The target is an EthD domain-containing protein from Sphingomonas.

Target sequence: MMVTMTVLYPYDAEKPFDEAYFTATHVPLLKEVWGDAVTVVSVHHALAGLSGDPAFSTIAQVDFASMEAFQQAMAQPRSAEVQGDVVNYSGVVPQVQLSRKVA

Starting antibody Fv, numbered sequentially along each chain: VH: EVQLQQSGPELVKPGASVKVSCKASGYTFSNDFIYWVKQNHGESLEWIAYILYSLDLKFYNQKFQGKATVTLDKSSSTAFMHLNSLTSEDSAVYYCARREEVASFWGQGTLVTVSA VL: QAVVTQESALTTSPGETVTLTCRSSTGAVTTDNNPNWVQEKPDHLFSGLIGVGLNRYPGVPARFSGSLTGDKAVLTITGAQTEDEAIYFCALLHGINIVFGGGTKLTVL

Structure prediction before any mutation:
Amino acid sequence: MMVTMTVLYPYDAEKPFDEAYFTATHVPLLKEVWGDAVTVVSVHHALAGLSGDPAFSTIAQVDFASMEAFQQAMAQPRSAEVQGDVVNYSGVVPQVQLSRKVA
Amino acid sequence: EVQLQQSGPELVKPGASVKVSCKASGYTFSNDFIYWVKQNHGESLEWIAYILYSLDLKFYNQKFQGKATVTLDKSSSTAFMHLNSLTSEDSAVYYCARREEVASFWGQGTLVTVSA
Amino acid sequence: QAVVTQESALTTSPGETVTLTCRSSTGAVTTDNNPNWVQEKPDHLFSGLIGVGLNRYPGVPARFSGSLTGDKAVLTITGAQTEDEAIYFCALLHGINIVFGGGTKLTVL
Repeated sequence: MMVTMTVLYPYDAEKPFDEAYFTATHVPLLKEVWGDAVTVVSVHHALAGLSGDPAFSTIAQVDFASMEAFQQAMAQPRSAEVQGDVVNYSGVVPQVQLSRKVA
Repeated sequence: EVQLQQSGPELVKPGASVKVSCKASGYTFSNDFIYWVKQNHGESLEWIAYILYSLDLKFYNQKFQGKATVTLDKSSSTAFMHLNSLTSEDSAVYYCARREEVASFWGQGTLVTVSA
Repeated sequence: QAVVTQESALTTSPGETVTLTCRSSTGAVTTDNNPNWVQEKPDHLFSGLIGVGLNRYPGVPARFSGSLTGDKAVLTITGAQTEDEAIYFCALLHGINIVFGGGTKLTVL
């Protein structure tokens, strides 16, 4: 069963998300560390909120081939490098959710 | 040497609650999955829940939703399982275990006895 | 709901090779099921044997090996010893669920 890790970066006008670093450095890092476990990475940066500021500046979705692939990826020691890299592109603590794709 | 130390046995009355602890020694939890398992009548095993320590992501066996709650204290490298509204059917030995890429460790077990 | 099936009991002798099997009601066992083998010795002493990638955990004797054969996970004990008398559980991952088999009681005579 394929699973998606959704990483939600809360919007904060004083703490902008560094898109250039994320795409050029962070995404390659996570692909290097998690390897074949990751099937798709999609990243969406907010254009607007429905009634004011967006709730999140950026939403990243990382698809894993299976629950075991996700568990194996998260458990490896170098996953600390991926998690620790957040400070280089985000001034906020991301929220994380694991989901099953239904459509 | 890495060990998981669980809290001691519990003898409680029906309707009570217990909180079982599972503490890592010899290292600090980081990228671990911590598993909670029930052993019924000394034989069959049944998973209760597991938690990804680093992200505090919790996964529950649907059978134990509402019965069990798992939590972490990251400052002490301790995981907890809270069992509520205990009945005689909850009398069992409860284990914590961890998985990482290269090792699997089991706690010594916590006997919970629910007696009227 | 997945059911994981193991032999209830097996008997072997010191020096013999014995195989324990683990199968799933939902189909062939694959690496996505993360087959795990756990040994229970007397007084509820649990030790992991085989884990991620069907690899032995550190400190596990080389006589224990895990594999996928046909539709099932297999634990092989090559040259069984009297101390290997124990109950052996397999566990398979199905989605978020962990499903234990009923355990195999191995007797070494």

All structures and binding effects described here are computed predictions, not measurements.

## Variant 1: heavy-chain 50 and 57

The starting antibody is the first reference. This variant has glycine in place of heavy-chain Tyr50, which touches target Met67 and hydrogen-bonds to Gln71, and serine in place of heavy-chain Leu57, which rests on target Phe70.

It ranks far worse, and no reliable complex emerges. Shrinking both side chains probably strips cover from a hydrophobic patch.

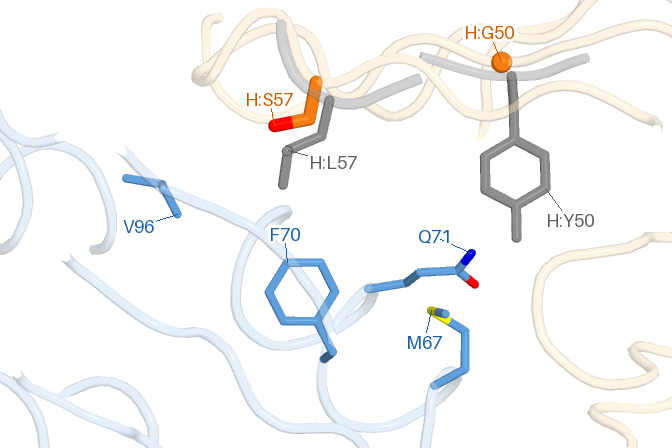
Glycine and serine in place of heavy-chain Tyr50 and Leu57, with old side chains gray, new ones orange and target residues, including Met67, Phe70 and Gln71, blue. These views use one predicted model apiece and draw its polar contacts as dashes; a bond that most other predictions lack is treated as absent in the text.

## Variant 2: heavy-chain 54, 100 and 101

The heavy chain takes threonine in place of Ser54, lysine in place of Glu100 and tryptophan in place of Glu101. The originals graze target Gln83, Ala75 and the Ala75–Pro77 stretch, respectively.

Predicted binding is greatly reduced. Lost negative charge or added bulk may be responsible, but the modelled complex is too uncertain to tell.

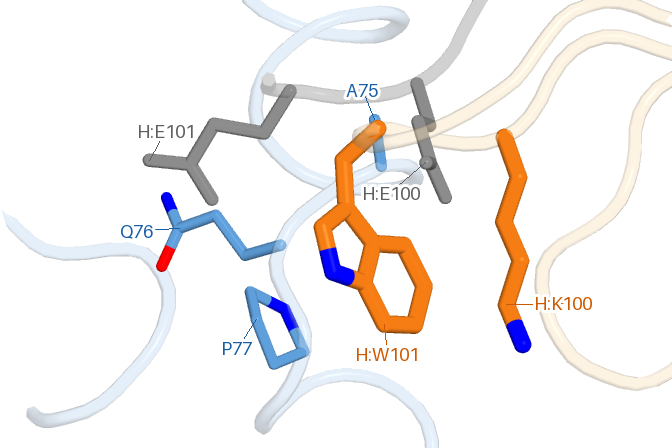
Lysine and tryptophan in place of heavy-chain Glu100 and Glu101, with target Ala75, Gln76 and Pro77.

## Variant 3: light-chain 52 and 93

Serine stands in place of light-chain Val52, which contacts target Gln72, and isoleucine in place of light-chain Leu93, which lies against target Met67 and Glu68.

Computed binding goes down sharply, leaving no dependable placement. Serine offers less nonpolar surface and isoleucine branches nearer the backbone; either could spoil the fit against this helix.

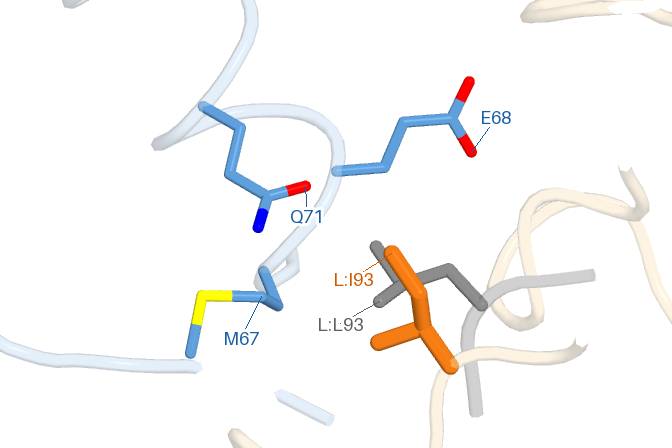
Isoleucine in place of light-chain Leu93, with target Met67, Glu68 and Gln71.

## Variant 4: heavy-chain 32, light-chain 32 and 52

Serine goes in place of heavy-chain Asp32, which has no lasting target contact. The light chain takes glutamate in place of Asp32, which touches and hydrogen-bonds to target Ser66, and asparagine in place of Val52, beside target Gln72.

The variant ranks better and becomes the reference. Heavy-chain Ser32 stays free, light-chain Glu32 touches Ser66 without the hydrogen bond, and Asn52 only brushes Gln72. The benefit may be indirect, since heavy-chain Asn31 gains packing against target Gln76, and heavy-chain Glu101 against Ala75 and Pro77.

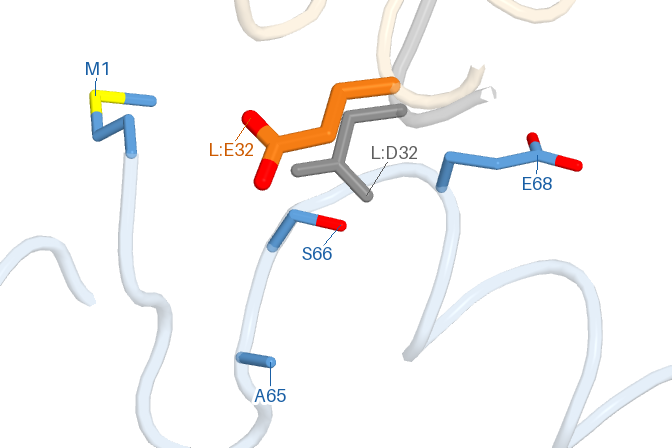
Glutamate in place of light-chain Asp32, with target Met1, Ser66 and Glu68.

## Variant 5: heavy-chain 100 and 101, light-chain 93

The heavy chain carries isoleucine in place of Glu100, which skims target Ala75, and phenylalanine in place of Glu101, which lies along Ala75–Pro77. Asparagine goes in place of light-chain Leu93, the partner of target Met67 and Glu68.

This is a far poorer predicted binder, with no trustworthy complex. Losing leucine's nonpolar contact is one plausible cause, removing the glutamates another.

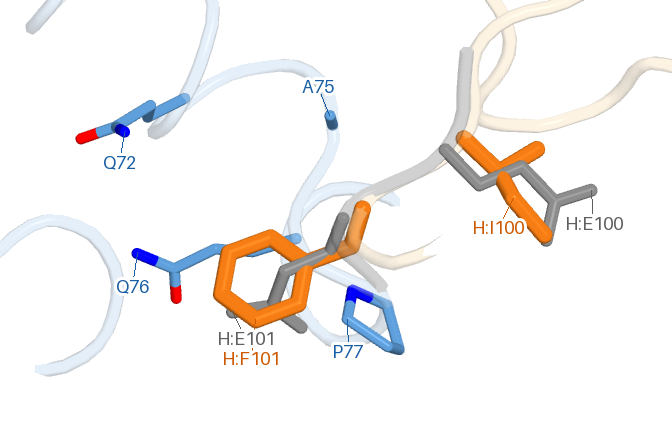
Isoleucine and phenylalanine in place of heavy-chain Glu100 and Glu101, with target Ala75, Gln76 and Pro77.

## Variant 6: heavy-chain 33, light-chain 95

Tryptophan sits in place of heavy-chain Phe33, which contacts target Gln71 and Met74, and valine in place of light-chain Gly95, which just reaches target Met1 and Met67.

Predicted binding is improved, and both changes are kept. Trp33 lies against Gln71 and hydrogen-bonds to its backbone, while Val95 meets Met1. Heavy-chain Leu52 and Leu55 gain target contacts as Asn31 loses some. The indole's hydrogen-bond donor and valine's added nonpolar surface may both contribute.

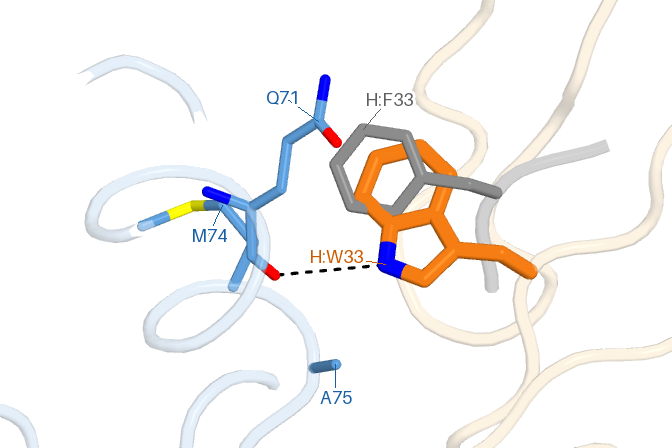
Tryptophan in place of heavy-chain Phe33, with target Gln71, Met74 and Ala75.

## Variant 7: light-chain 31 and 34

The light chain has serine in place of Thr31, which grazes target Glu68, and leucine in place of Asn34, which rests against it.

The variant is predicted to bind more weakly. Leu34 still meets Glu68, but Ser31 and light-chain Leu93 lose their contact with it. That carboxylate probably prefers an amide neighbor to a hydrocarbon.

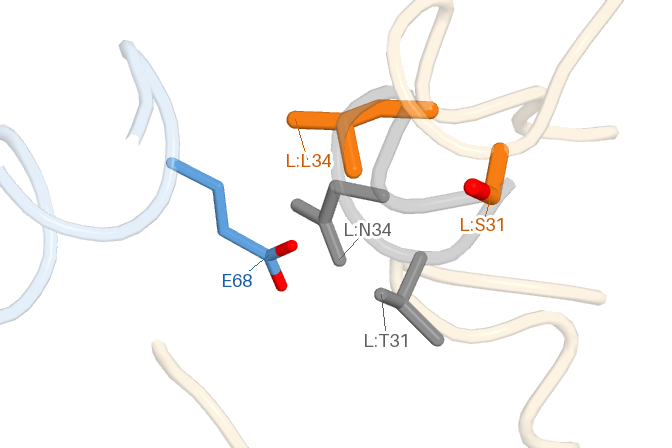
Serine and leucine in place of light-chain Thr31 and Asn34, with target Glu68.

## Variant 8: heavy-chain 31 and 54, light-chain 32

The heavy chain takes threonine in place of Asn31, which contacts target Pro77, and lysine in place of Ser54, which brushes target Met74. Leucine goes in place of light-chain Glu32, which touches target Ser66 and now hydrogen-bonds to the Met1 backbone.

Computed binding falls steeply. The antibody docks differently, with Thr31 and Lys54 disengaged and Leu32 against target Gln83, Val93 and Pro94. Losing a polar anchor may explain the move.

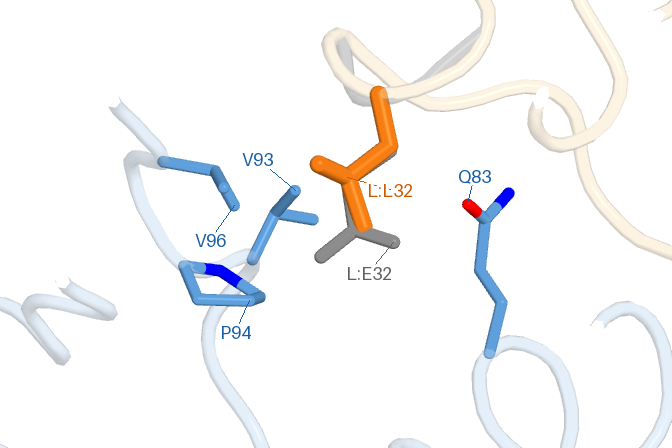
Leucine in place of light-chain Glu32, with target Gln83, Val93 and Pro94, the old binder overlaid on the new pose.

## Variant 9: heavy-chain 31 and 55, light-chain 32

Arginine appears in place of both heavy-chain Asn31, beside target Pro77, and light-chain Glu32, beside target Met1 and Ser66. Isoleucine stands in place of heavy-chain Leu55, which nestles among target Met74, Ser79, Ala80 and Gln83.

The result ranks far worse, without a credible docking arrangement. Bulky positive charges or altered branching at position 55 could be responsible.

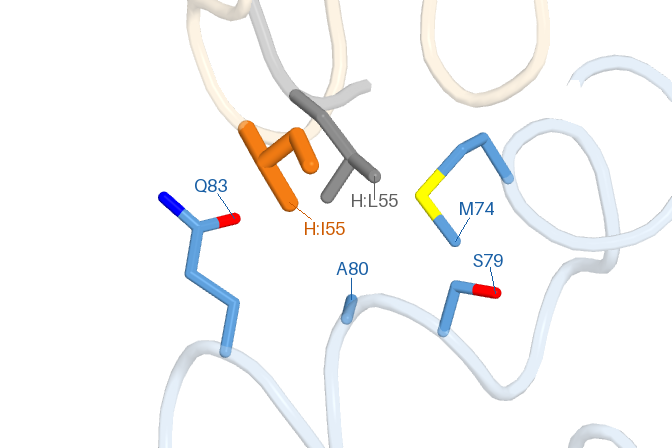
Isoleucine in place of heavy-chain Leu55, with target Met74, Ser79, Ala80 and Gln83.

## Variant 10: heavy-chain 50, light-chain 93

Glutamine goes in place of heavy-chain Tyr50, which lies against and hydrogen-bonds to target Gln71, and valine in place of light-chain Leu93, which contacts target Glu68.

Predicted binding is reduced. Gln50 keeps the hydrogen bond but not the packing, Val93 falls short of the target, and other contacts are both gained and lost. The smaller side chains seem to fill the interface less well.

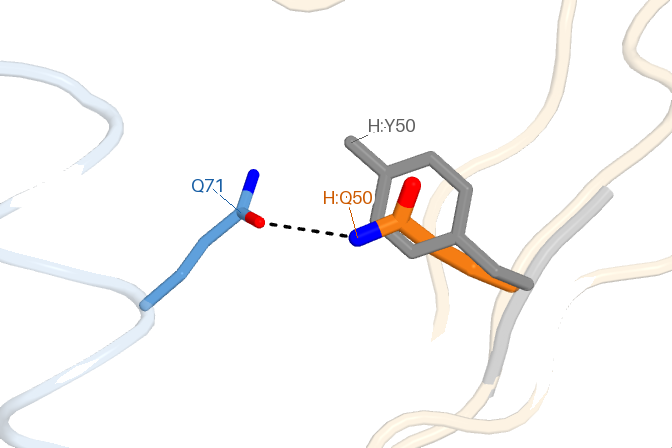
Glutamine in place of heavy-chain Tyr50, with target Gln71.

## Variant 11: heavy-chain 31, light-chain 32

Glycine sits in place of heavy-chain Asn31, the neighbor of target Pro77, and lysine in place of light-chain Glu32, which engages target Met1 and Ser66.

This variant is predicted to bind much more weakly. The antibody shifts: Gly31 skims target Met74 and Ala75, Lys32 keeps Ser66 but lacks the Met1 hydrogen bond, and heavy-chain aromatics gain contacts while Leu52 and Leu55 lose some. Either replaced residue may help hold the orientation.

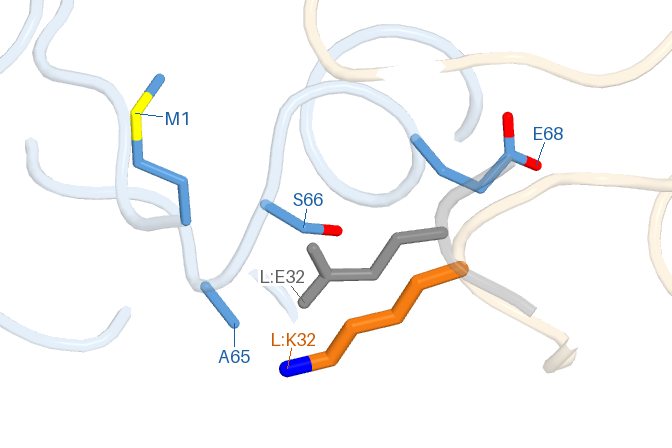
Lysine in place of light-chain Glu32, with target Met1, Ser66 and Glu68.

## Variant 12: heavy-chain 53 and 100

The heavy chain carries tryptophan in place of Tyr53 and aspartate in place of Glu100. Neither original consistently touches the target in the reference.

Computed binding goes up, making this the new reference. Neither new residue engages the target, so contacts do not explain the gain.

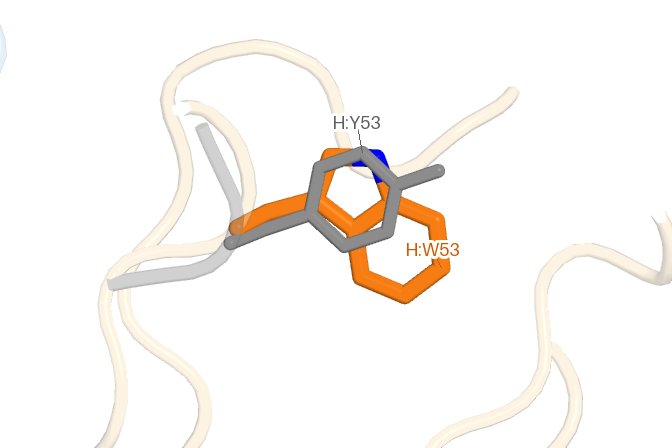
Tryptophan in place of heavy-chain Tyr53, with no target residue nearby.

## Variant 13: light-chain 97 and 98

The light chain has aspartate in place of Asn97 and valine in place of Ile98, both clear of the target.

It ranks worse. Both positions stay clear, and heavy-chain Trp33, Phe59 and Arg99 even gain contacts, leaving the decline unexplained.

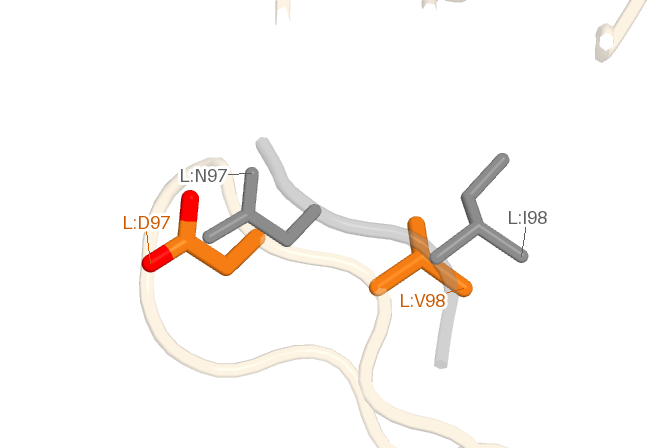
Aspartate and valine in place of light-chain Asn97 and Ile98, away from the target.

## Variant 14: heavy-chain 101, light-chain 35

Leucine stands in place of heavy-chain Glu101 and valine in place of light-chain Pro35. Neither original has a stable target contact in this reference.

The variant is a poorer predicted binder. The new residues make no steady contact either; altered loop shape or charge is only a conjecture.

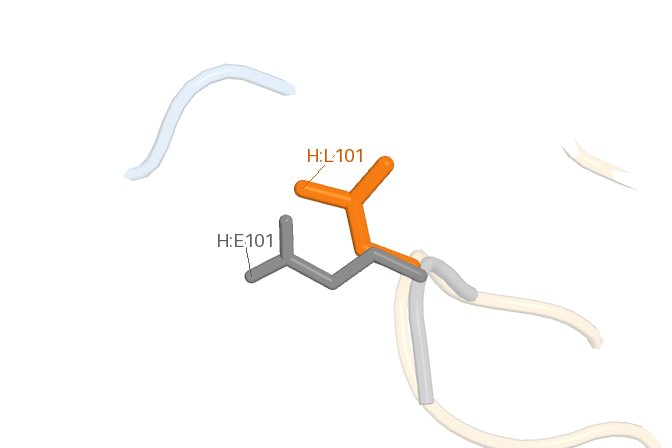
Leucine in place of heavy-chain Glu101, with no target residue in range.

## Variant 15: heavy-chain 103 and 104

The heavy chain takes aspartate in place of Ala103 and alanine in place of Ser104, both outside the contact surface.

Predicted binding is reduced. Both positions remain off the target, so the contacts offer no reason.

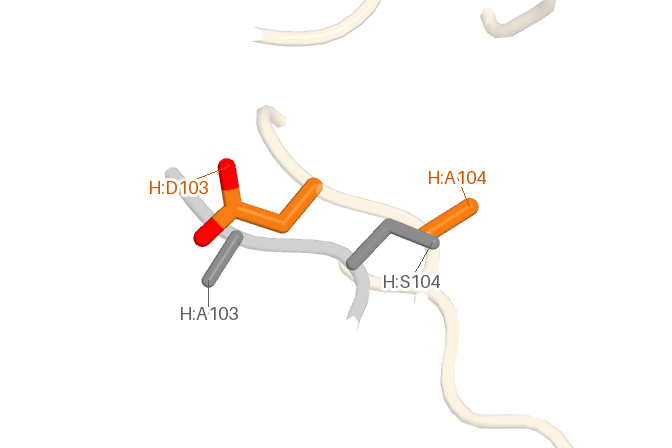
Aspartate and alanine in place of heavy-chain Ala103 and Ser104, distant from the target.

## What the predictions favor

Variant 12 is the best overall and ranks far better than the start. It has acquired heavy-chain Ser32, Trp33, Trp53 and Asp100 and light-chain Glu32, Asn52 and Val95.

Final sequence: VH: EVQLQQSGPELVKPGASVKVSCKASGYTFSNSWIYWVKQNHGESLEWIAYILWSLDLKFYNQKFQGKATVTLDKSSSTAFMHLNSLTSEDSAVYYCARRDEVASFWGQGTLVTVSA VL: QAVVTQESALTTSPGETVTLTCRSSTGAVTTENNPNWVQEKPDHLFSGLIGNGLNRYPGVPARFSGSLTGDKAVLTITGAQTEDEAIYFCALLHVINIVFGGGTKLTVL

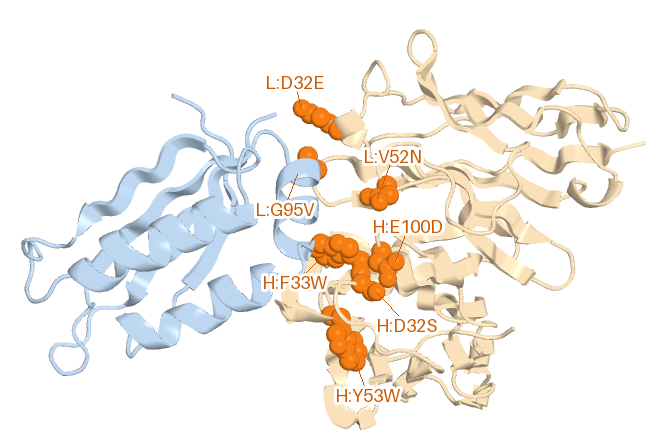
The final complex, target pale blue and antibody pale orange, with side chains that differ from the start as orange spheres.

No change is tried alone, so individual preferences remain inferences. The predictions favor hydrophobic cover from heavy-chain Leu52, Leu55, Leu57 and Phe59 across target Phe70, Met74, Ala75, Ala80 and Leu98. At target Gln71 they favor aromatics capable of hydrogen bonding, heavy-chain Trp33 and Tyr50. Target Glu68 appears best served by polar light-chain Asn34 alongside Leu93, and target Met1 and Met67 by aliphatic light-chain Val95 and Ile96. At the edges, the favored partners are an acidic light-chain residue 32 near target Met1 and Ser66, and heavy-chain Asn31 at target Pro77.

The predictions argue against shrinking heavy-chain Tyr50, reshaping light-chain Leu93, replacing the two edge residues together, or removing both negative charges at heavy-chain 100 and 101. Loop positions away from the target also deserve care, since changes there move computed binding in both directions.